The target is an FHA domain-containing protein from an endosymbiont of Galathealinum brachiosum.

Target sequence: MIKVSGSSMARIIQSENGQLTRQYFLKENHVSIGRSTTNLIQLDDTVISSNHAEIFIERDHHGNDIYFLMDLNSKNGSFINKDKVSCKQLKHKDRIRFGHQTFTFIDDKEYLKQNNNEKISQ

Starting nanobody, numbered sequentially along the chain: QVQLVESGGGLVQAGGSLRLSCAASGSISSLNYMGWYRQAPGKQRELVATIRSLGSTRYADSVKGRFTISRDNAKNTVYLQMNSLKPEDTAVYYCRHVNIFLKDSDDYWGQGTQVTVSS

Computed backbone of the complex, before any changes:
Amino acid sequence: MIKVSGSSMARIIQSENGQLTRQYFLKENHVSIGRSTTNLIQLDDTVISSNHAEIFIERDHHGNDIYFLMDLNSKNGSFINKDKVSCKQLKHKDRIRFGHQTFTFIDDKEYLKQNNNEKISQ
Amino acid sequence: QVQLVESGGGLVQAGGSLRLSCAASGSISSLNYMGWYRQAPGKQRELVATIRSLGSTRYADSVKGRFTISRDNAKNTVYLQMNSLKPEDTAVYYCRHVNIFLKDSDDYWGQGTQVTVSS
């Protein structure tokens, strides 16, 4: 088994009918989300606020990257797994919604662990 | 619990400057997020600027280049320096503080401070 020494990266994705339609890598210390063109993730949806939400990275006391979704006091709210949130840690496979737009949060560190476990069980 | 006290608002002529302060007291986490929002009459409360405990900042487009957010971690205080003020900056300015914990977070808002910019 080849160990990959890589950055701890995360992304949010959209899929339709099982096909990936959009993917946004969360490379910056904070990633803005909203309808305004100044957001790193611009979402063209009238029910999404101009500055709607932000995903940012912090480090826990073990040095691991942890990701948070912060609602920027949007008109219609930000949601994780159907729950409206103000600021909450994102976990691998969380479903995120802004207006009519739904995403899945993928933590690449957790994704690699799951793939290795599946190969070992074969 | 966290209490937030905003200060520094007032009446100022267009082109002038004001400095807002927001002092946080109580159970302040080392990992936190602070910011300024504003609400003009009849409008939604909107983002002005944010600053994280490590110092990274974000600004709304309408204030970029004119406003500066900063913090003094020893005093648990966030500041908003507002230069080149315009009548459209007239609003109640609210401080926001978010304590961040491993499994949870706490979200607090100040009572607001009025800023009025006359032409």
């Amino acid at each position: 088994m080849i160990k990959v020494s890589g950055s701890s990266m995360a992304r949010i994705i959209q899929s339709e009918n099982g096909q990936l339609t959009r993917q946004y890598f969360l490379k910056e210390n904070h990633v803005s989300i909203g309808r305004s063109t100044t957001n790193l993730i611009q979402l063209d949806d009238t029910v999404i606020s101009s500055n709607h939400a932000e995903i940012f990275i912090e480090r826990d006391h073990h040095g691991n990257d942890i990701y948070f979704l912060m609602d920027l006091n949007s008109k219609n709210g930000s949601f994780i797994n159907k729950d409206k949130v103000s600021c909450k840690q994102l976990k691998h496979k969380d479903r995120i919604r802004f207006g009519h737009q739904t995403f899945t949060f993928i933590d690449d560190k957790e994704y690699l662990k799951q793939n290795n476990n599946e190969k070992i069980s074969q | 619990q966290v209490q937030l006290v905003e200060s520094g608002g007032g009446l100022v002529q267009a082109g002038g400057s004001l400095r807002l302060s927001c002092a946080a007291s109580g159970s302040i986490s080392s990992l936190n997020y602070m910011g300024w929002y504003r609400q003009a009459p009849g409008k939604q409360r909107e983002l002005v600027a944010t600053i994280r405990s490590l110092g990274s900042t974000r600004y709304a487009d309408s204030v970029k280049g004119r406003f500066t957010i900063s913090r003094d971690n020893a005093k648990n205080t966030v500041y908003l320096q507002m230069n080149s003020l315009k009548p459209e900056d007239t609003a109640v300015y609210y401080c926001r503080h978010v304590n961040i914990f491993l499994k949870d977070s706490d979200d607090y808002w100040g009572q607001g401070t009025q800023v009025t910019v006359s032409s």

All structures and binding outcomes here are predictions from modelled interfaces, not measurements.

Q: The binder's Arg96, in CDR3, hydrogen-bonds to target Ser86 and the backbone of target Asp71. With lysine in place of Arg96, is the candidate affinity-enhancing, affinity-reducing or affinity-neutral?

A: Affinity-reducing, by prediction, so the starting design remains the incumbent, the best so far. No reliable pose emerges. Lysine keeps the charge but probably cannot bridge the same partners as arginine's broad guanidinium group.

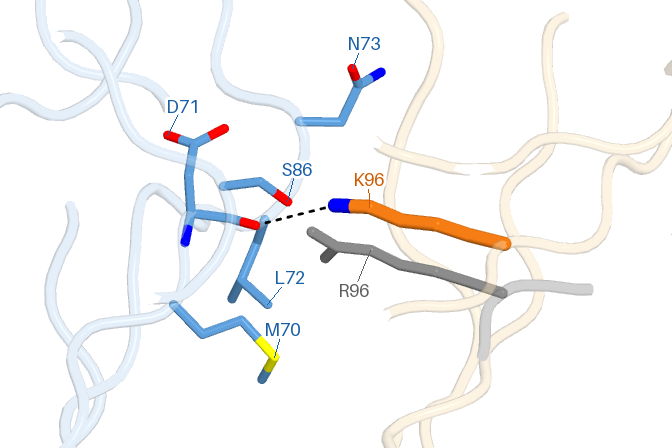
Lysine in place of Arg96 near target Asp71 and Ser86, with the old side chain gray, the new one orange and target residues blue. The close-ups each come from a single predicted structure, whose polar contacts are dashed; only those that persist from model to model count as bonds in the text.

Q: Binder Leu31 (CDR1) rests against target Glu58, and binder Ser56 (CDR2) grazes target His30. What is expected from asparagine in place of both, plus leucine in place of Arg96?

A: Decline, and a large one. The complex cannot be modelled with confidence. Leucine cannot make Arg96's hydrogen bonds, a plausible cause, though the other mutations may contribute.

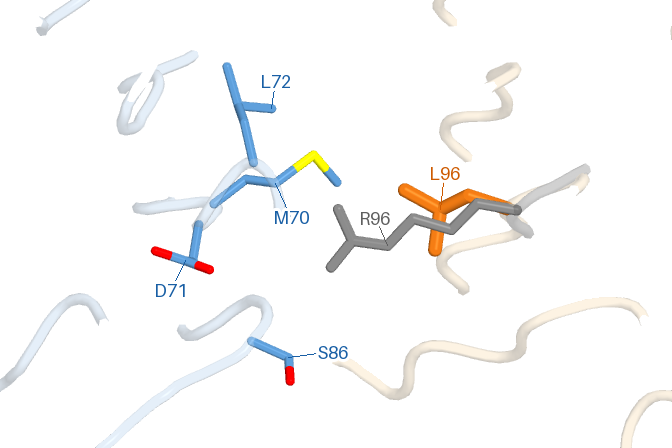
Leucine in place of Arg96, with target Met70, Asp71, Leu72 and Ser86.

Q: Binder Leu102, in CDR3, only brushes target His61, Ile66 and Gln89. Is binding lost with proline in place of Leu102?

A: No, a gain is predicted, and this becomes the incumbent. Pro102 lies against target Gln89, and their backbones form a hydrogen bond. Proline's rigidity may hold the loop in a shape that suits this pairing.

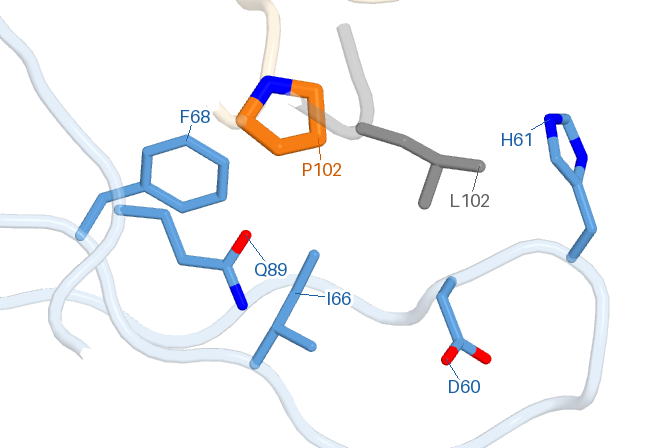
Proline in place of Leu102, with target His61, Ile66, Phe68 and Gln89.

Q: Binder Arg52, in CDR2, hydrogen-bonds to target His30, leans on His30 and Phe56, and forms a salt bridge with target Glu58. Can I order phenylalanine in place of Arg52 without worrying about binding?

A: No, predicted binding drops, and the incumbent stays. The pose is uncertain. Phenylalanine can form neither the salt bridge nor the hydrogen bond, and in this background apparently nothing compensates.

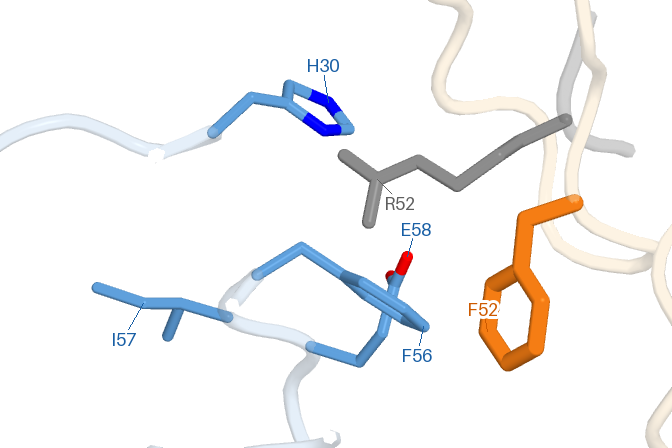
Phenylalanine in place of Arg52, with target His30, Phe56 and Glu58.

Q: Binder Ile100, in CDR3, nestles against target Phe56 and Phe68. What happens to binding with glutamate in place of Ile100?

A: It is predicted to fall sharply, with no dependable pose. Burying a carboxylate against aromatic rings is probably costly, and nearby target Glu58 may repel it.

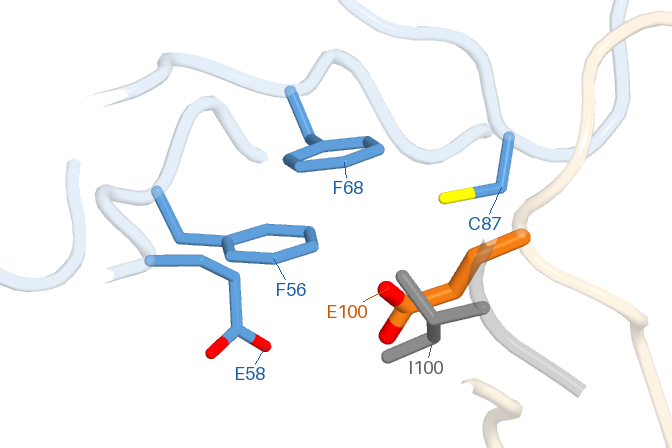
Glutamate in place of Ile100, with target Phe56, Glu58 and Phe68.

Q: How would you categorise aspartate in place of Arg52, the binder's contact with target His30, Phe56 and Glu58?

A: Strongly affinity-reducing in the model, which settles on no clear pose. Aspartate is short, and it likely turns attraction to target Glu58 into repulsion.

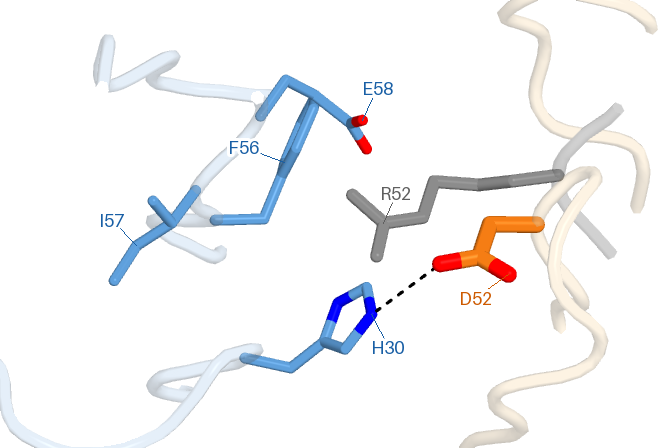
Aspartate in place of Arg52, with target His30, Phe56 and Glu58.

Q: What is the predicted consequence of serine in place of Arg52, facing those same target residues?

A: Decline, though milder than with aspartate. The pose is again unresolved. Serine avoids a charge clash but seems too small to replace arginine's contacts.

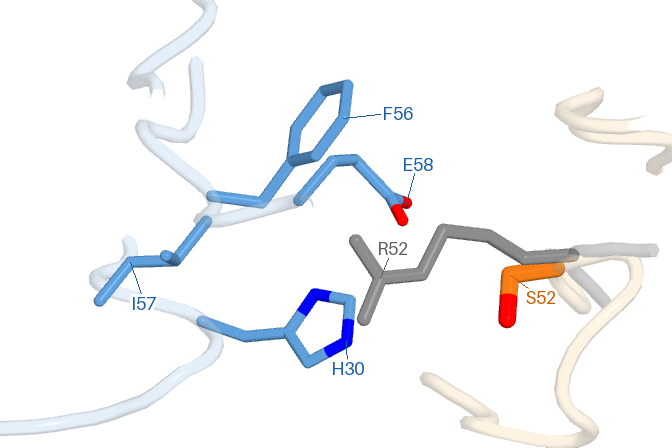
Serine in place of Arg52, with target His30, Phe56 and Glu58.

Q: Binder Ser56 makes only glancing contact with target His30. Is binding lost with tyrosine in place of Ser56?

A: No, predicted binding improves, and Tyr56 joins Pro102 in the incumbent. It lies against target Asn29 and His30 and hydrogen-bonds to Asn29, probably covering surface that serine cannot reach. Elsewhere, binder Leu47 meets target Asn51, and binder Arg58 picks up hydrogen bonds to target Asn39 and Asn51.

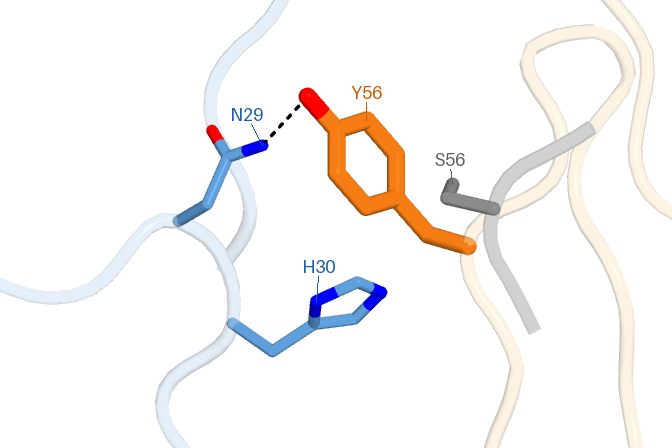
Tyrosine in place of Ser56, with target Asn29 and His30.

Q: Binder Met34 (CDR1) has no steady target contact, Arg52 still engages target His30, Phe56 and Glu58, and binder Phe101 (CDR3) skims target Phe68 and Cys87. Can I safely order arginine in place of Met34, phenylalanine in place of Arg52 and glycine in place of Phe101?

A: No, binding is expected to drop, so none is kept. Phe52 touches only target Phe56, while Arg34 and Gly101 make no lasting contact. Binder Leu54 and Tyr56 reach target Glu58, but framework residues Tyr37 and Gln44 lose their hold on target Leu72, Asn73 and Lys75. The binder may have shifted, though no single mutation can be blamed.

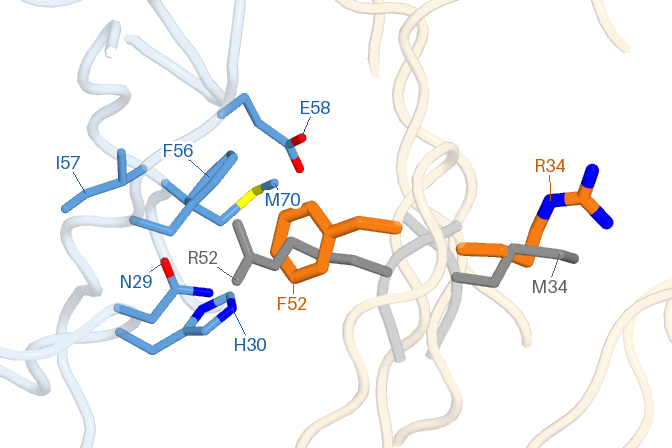
Phenylalanine in place of Arg52 and arginine in place of Met34, with target His30, Phe56, Glu58 and Met70.

Q: Binder Leu31 touches target Glu58 and Phe68, and Arg52 and Phe101 sit as before. What happens with isoleucine in place of Leu31, phenylalanine in place of Arg52 and tyrosine in place of Phe101?

A: Predicted binding goes up, and all three enter the incumbent. Phe52 now spreads across target His30, Glu54 and Phe56. Ile31 keeps the contact with target Glu58, Tyr101 just grazes target Phe68, and binder Val98 gains contact with target Cys87. The salt bridge is evidently dispensable here. Since earlier Phe52 candidates fared worse, the ring's value seems to depend on its surroundings.

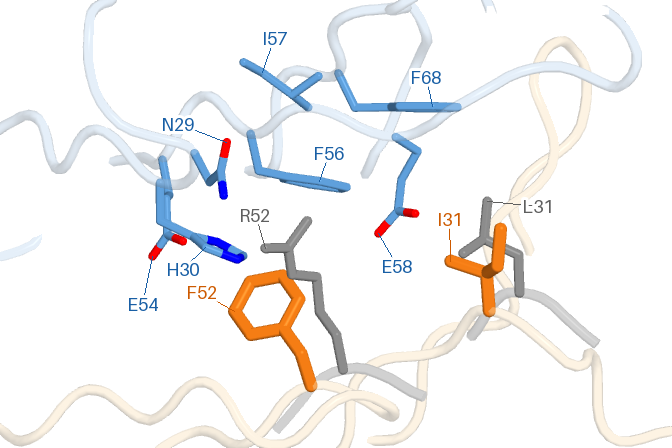
Phenylalanine in place of Arg52 and isoleucine in place of Leu31, with target His30, Glu54, Phe56, Glu58 and Phe68.

Q: Binder Ile100 still sits against target Phe56 and Phe68. Which category fits phenylalanine in place of Ile100?

A: Affinity-reducing, by a wide predicted margin. Phe100 keeps those partners and adds target Met70 and Cys87, so the contacts alone do not explain the loss. The ring may be too bulky for a site that suits isoleucine.

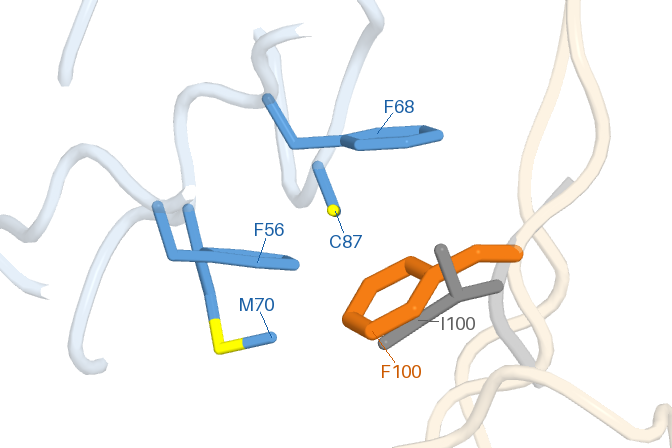
Phenylalanine in place of Ile100, with target Phe56, Phe68, Met70 and Cys87.

Q: Binder Tyr56 rests on target His30. What verdict describes the modelled effect of leucine in place of Tyr56?

A: Decline, and a steep one, with no trustworthy pose. Hydrophobic bulk alone seems a poor substitute for a flat ring against histidine.

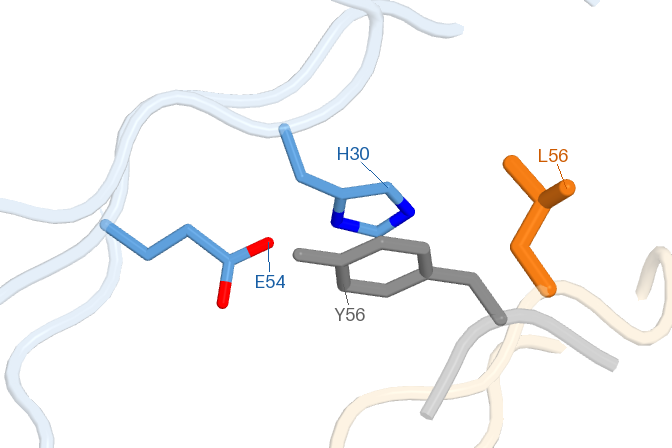
Leucine in place of Tyr56, with target His30 and Glu54.

Q: Binder Phe52 covers target His30, Glu54 and Phe56, while Leu54, also in CDR2, has no steady partner. Is binding lost with tyrosine in place of Phe52 and glycine in place of Leu54?

A: No, a large gain is predicted, and both pass into the incumbent. Tyr52 keeps the ring's contacts and adds a hydrogen bond to target Glu54. Gly54 makes no stable contact but may let the loop relax. Binder Ile100 gains target Met70, while Val98 loses target Cys87. The new hydrogen bond is an appealing explanation, but neither mutation is tested alone.

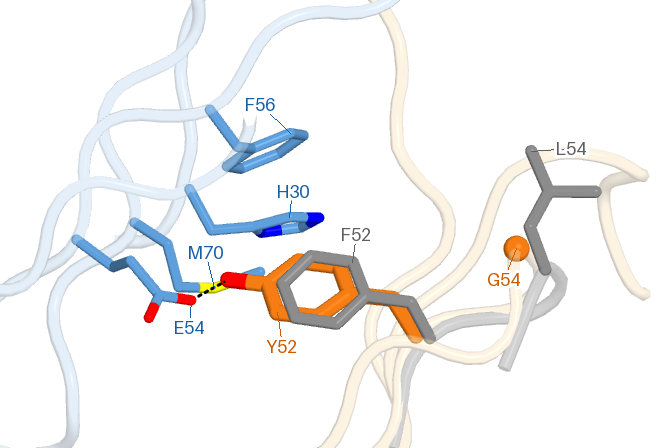
Tyrosine in place of Phe52 and glycine in place of Leu54, with target His30, Glu54 and Phe56.

Q: Binder Tyr56 still lies on target His30. Can I order serine in place of Tyr56, restoring the original residue, without losing binding?

A: No, predicted binding drops a long way, and tyrosine stays. Ser56 hydrogen-bonds to target His30, but binder Ile100 loses target Met70, and Pro102 loses its backbone bond to target Gln89. The ring may steady the whole binder, with effects reaching CDR3.

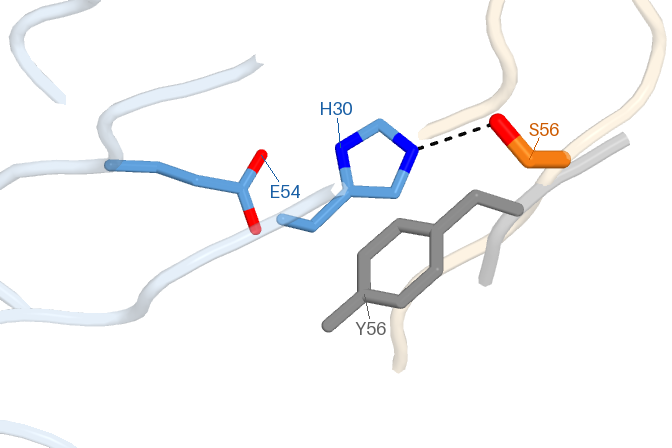
Serine in place of Tyr56, with target His30 and Glu54.

Q: Binder Tyr33 (CDR1) contacts target Met70 and Leu72. Binder Arg58 (CDR2) touches target Ser32 and hydrogen-bonds to Asn39 and Asn51, and Pro102 meets target Phe68 and Gln89. What happens with isoleucine in place of Tyr33, tyrosine in place of Arg58 and asparagine in place of Pro102?

A: Binding is expected to go down greatly, so the incumbent stands. Ile33 trades target Leu72 for Phe56, and Tyr58 retains arginine's partners while adding Leu72. Asn102 loses target Gln89 and scarcely reaches Phe68. Despite some new contacts elsewhere, binder Val98 and Ile100 leave target Met70, and Ile100 also leaves Cys87. A displaced CDR3 is a plausible cause, but the mutations cannot be separated.

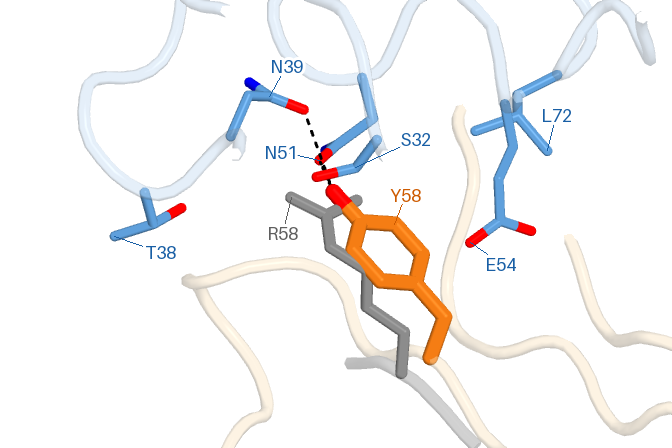
Tyrosine in place of Arg58, with target Ser32, Asn39, Asn51 and Leu72.

The best design overall carries Ile31, Tyr52, Gly54, Tyr56, Tyr101 and Pro102. It has a confidently modelled interface and is predicted to bind far better than the start.

Final sequence: QVQLVESGGGLVQAGGSLRLSCAASGSISSINYMGWYRQAPGKQRELVATIYSGGYTRYADSVKGRFTISRDNAKNTVYLQMNSLKPEDTAVYYCRHVNIYPKDSDDYWGQGTQVTVSS

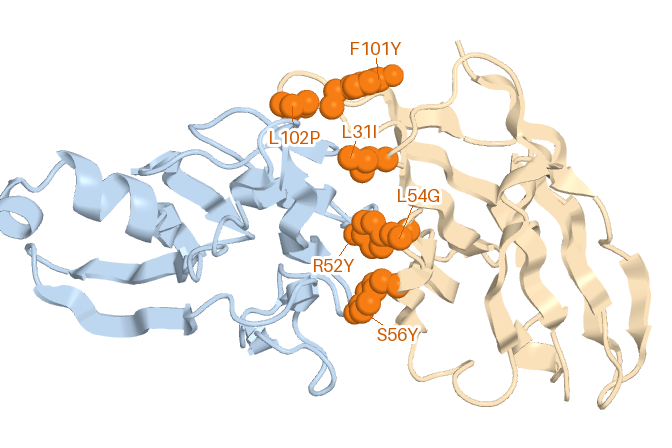
The final complex, with the target pale blue, the binder pale orange and side chains that differ from the start as orange spheres.

For this target, the predictions favor aromatic rings in CDR2: Tyr56 against target His30, and, in the right background, Tyr52 across target His30, Glu54 and Phe56, with a hydrogen bond to Glu54. In CDR3 they favor a medium-sized aliphatic residue, Ile100, on the patch formed by target Phe56, Phe68, Met70 and Cys87. They also favor Pro102 pairing with the backbone of target Gln89, and Arg96 bridging target Asp71 and Ser86.

Other contacts persist without being tested individually. Binder Tyr33 and Val98 cover target Met70, Arg58 bonds to target Asn39 and Asn51, Ser105 and Asp107 bond to target Cys87 and Ser86, and framework residues Tyr37 and Trp109 meet target Asn73.

On the binder, the predictions disfavor aspartate or serine at 52, leucine or serine at 56, glutamate or phenylalanine at 100, and even lysine at 96. They appear to reward shape and well-placed hydrogen bonds more than additional contact alone.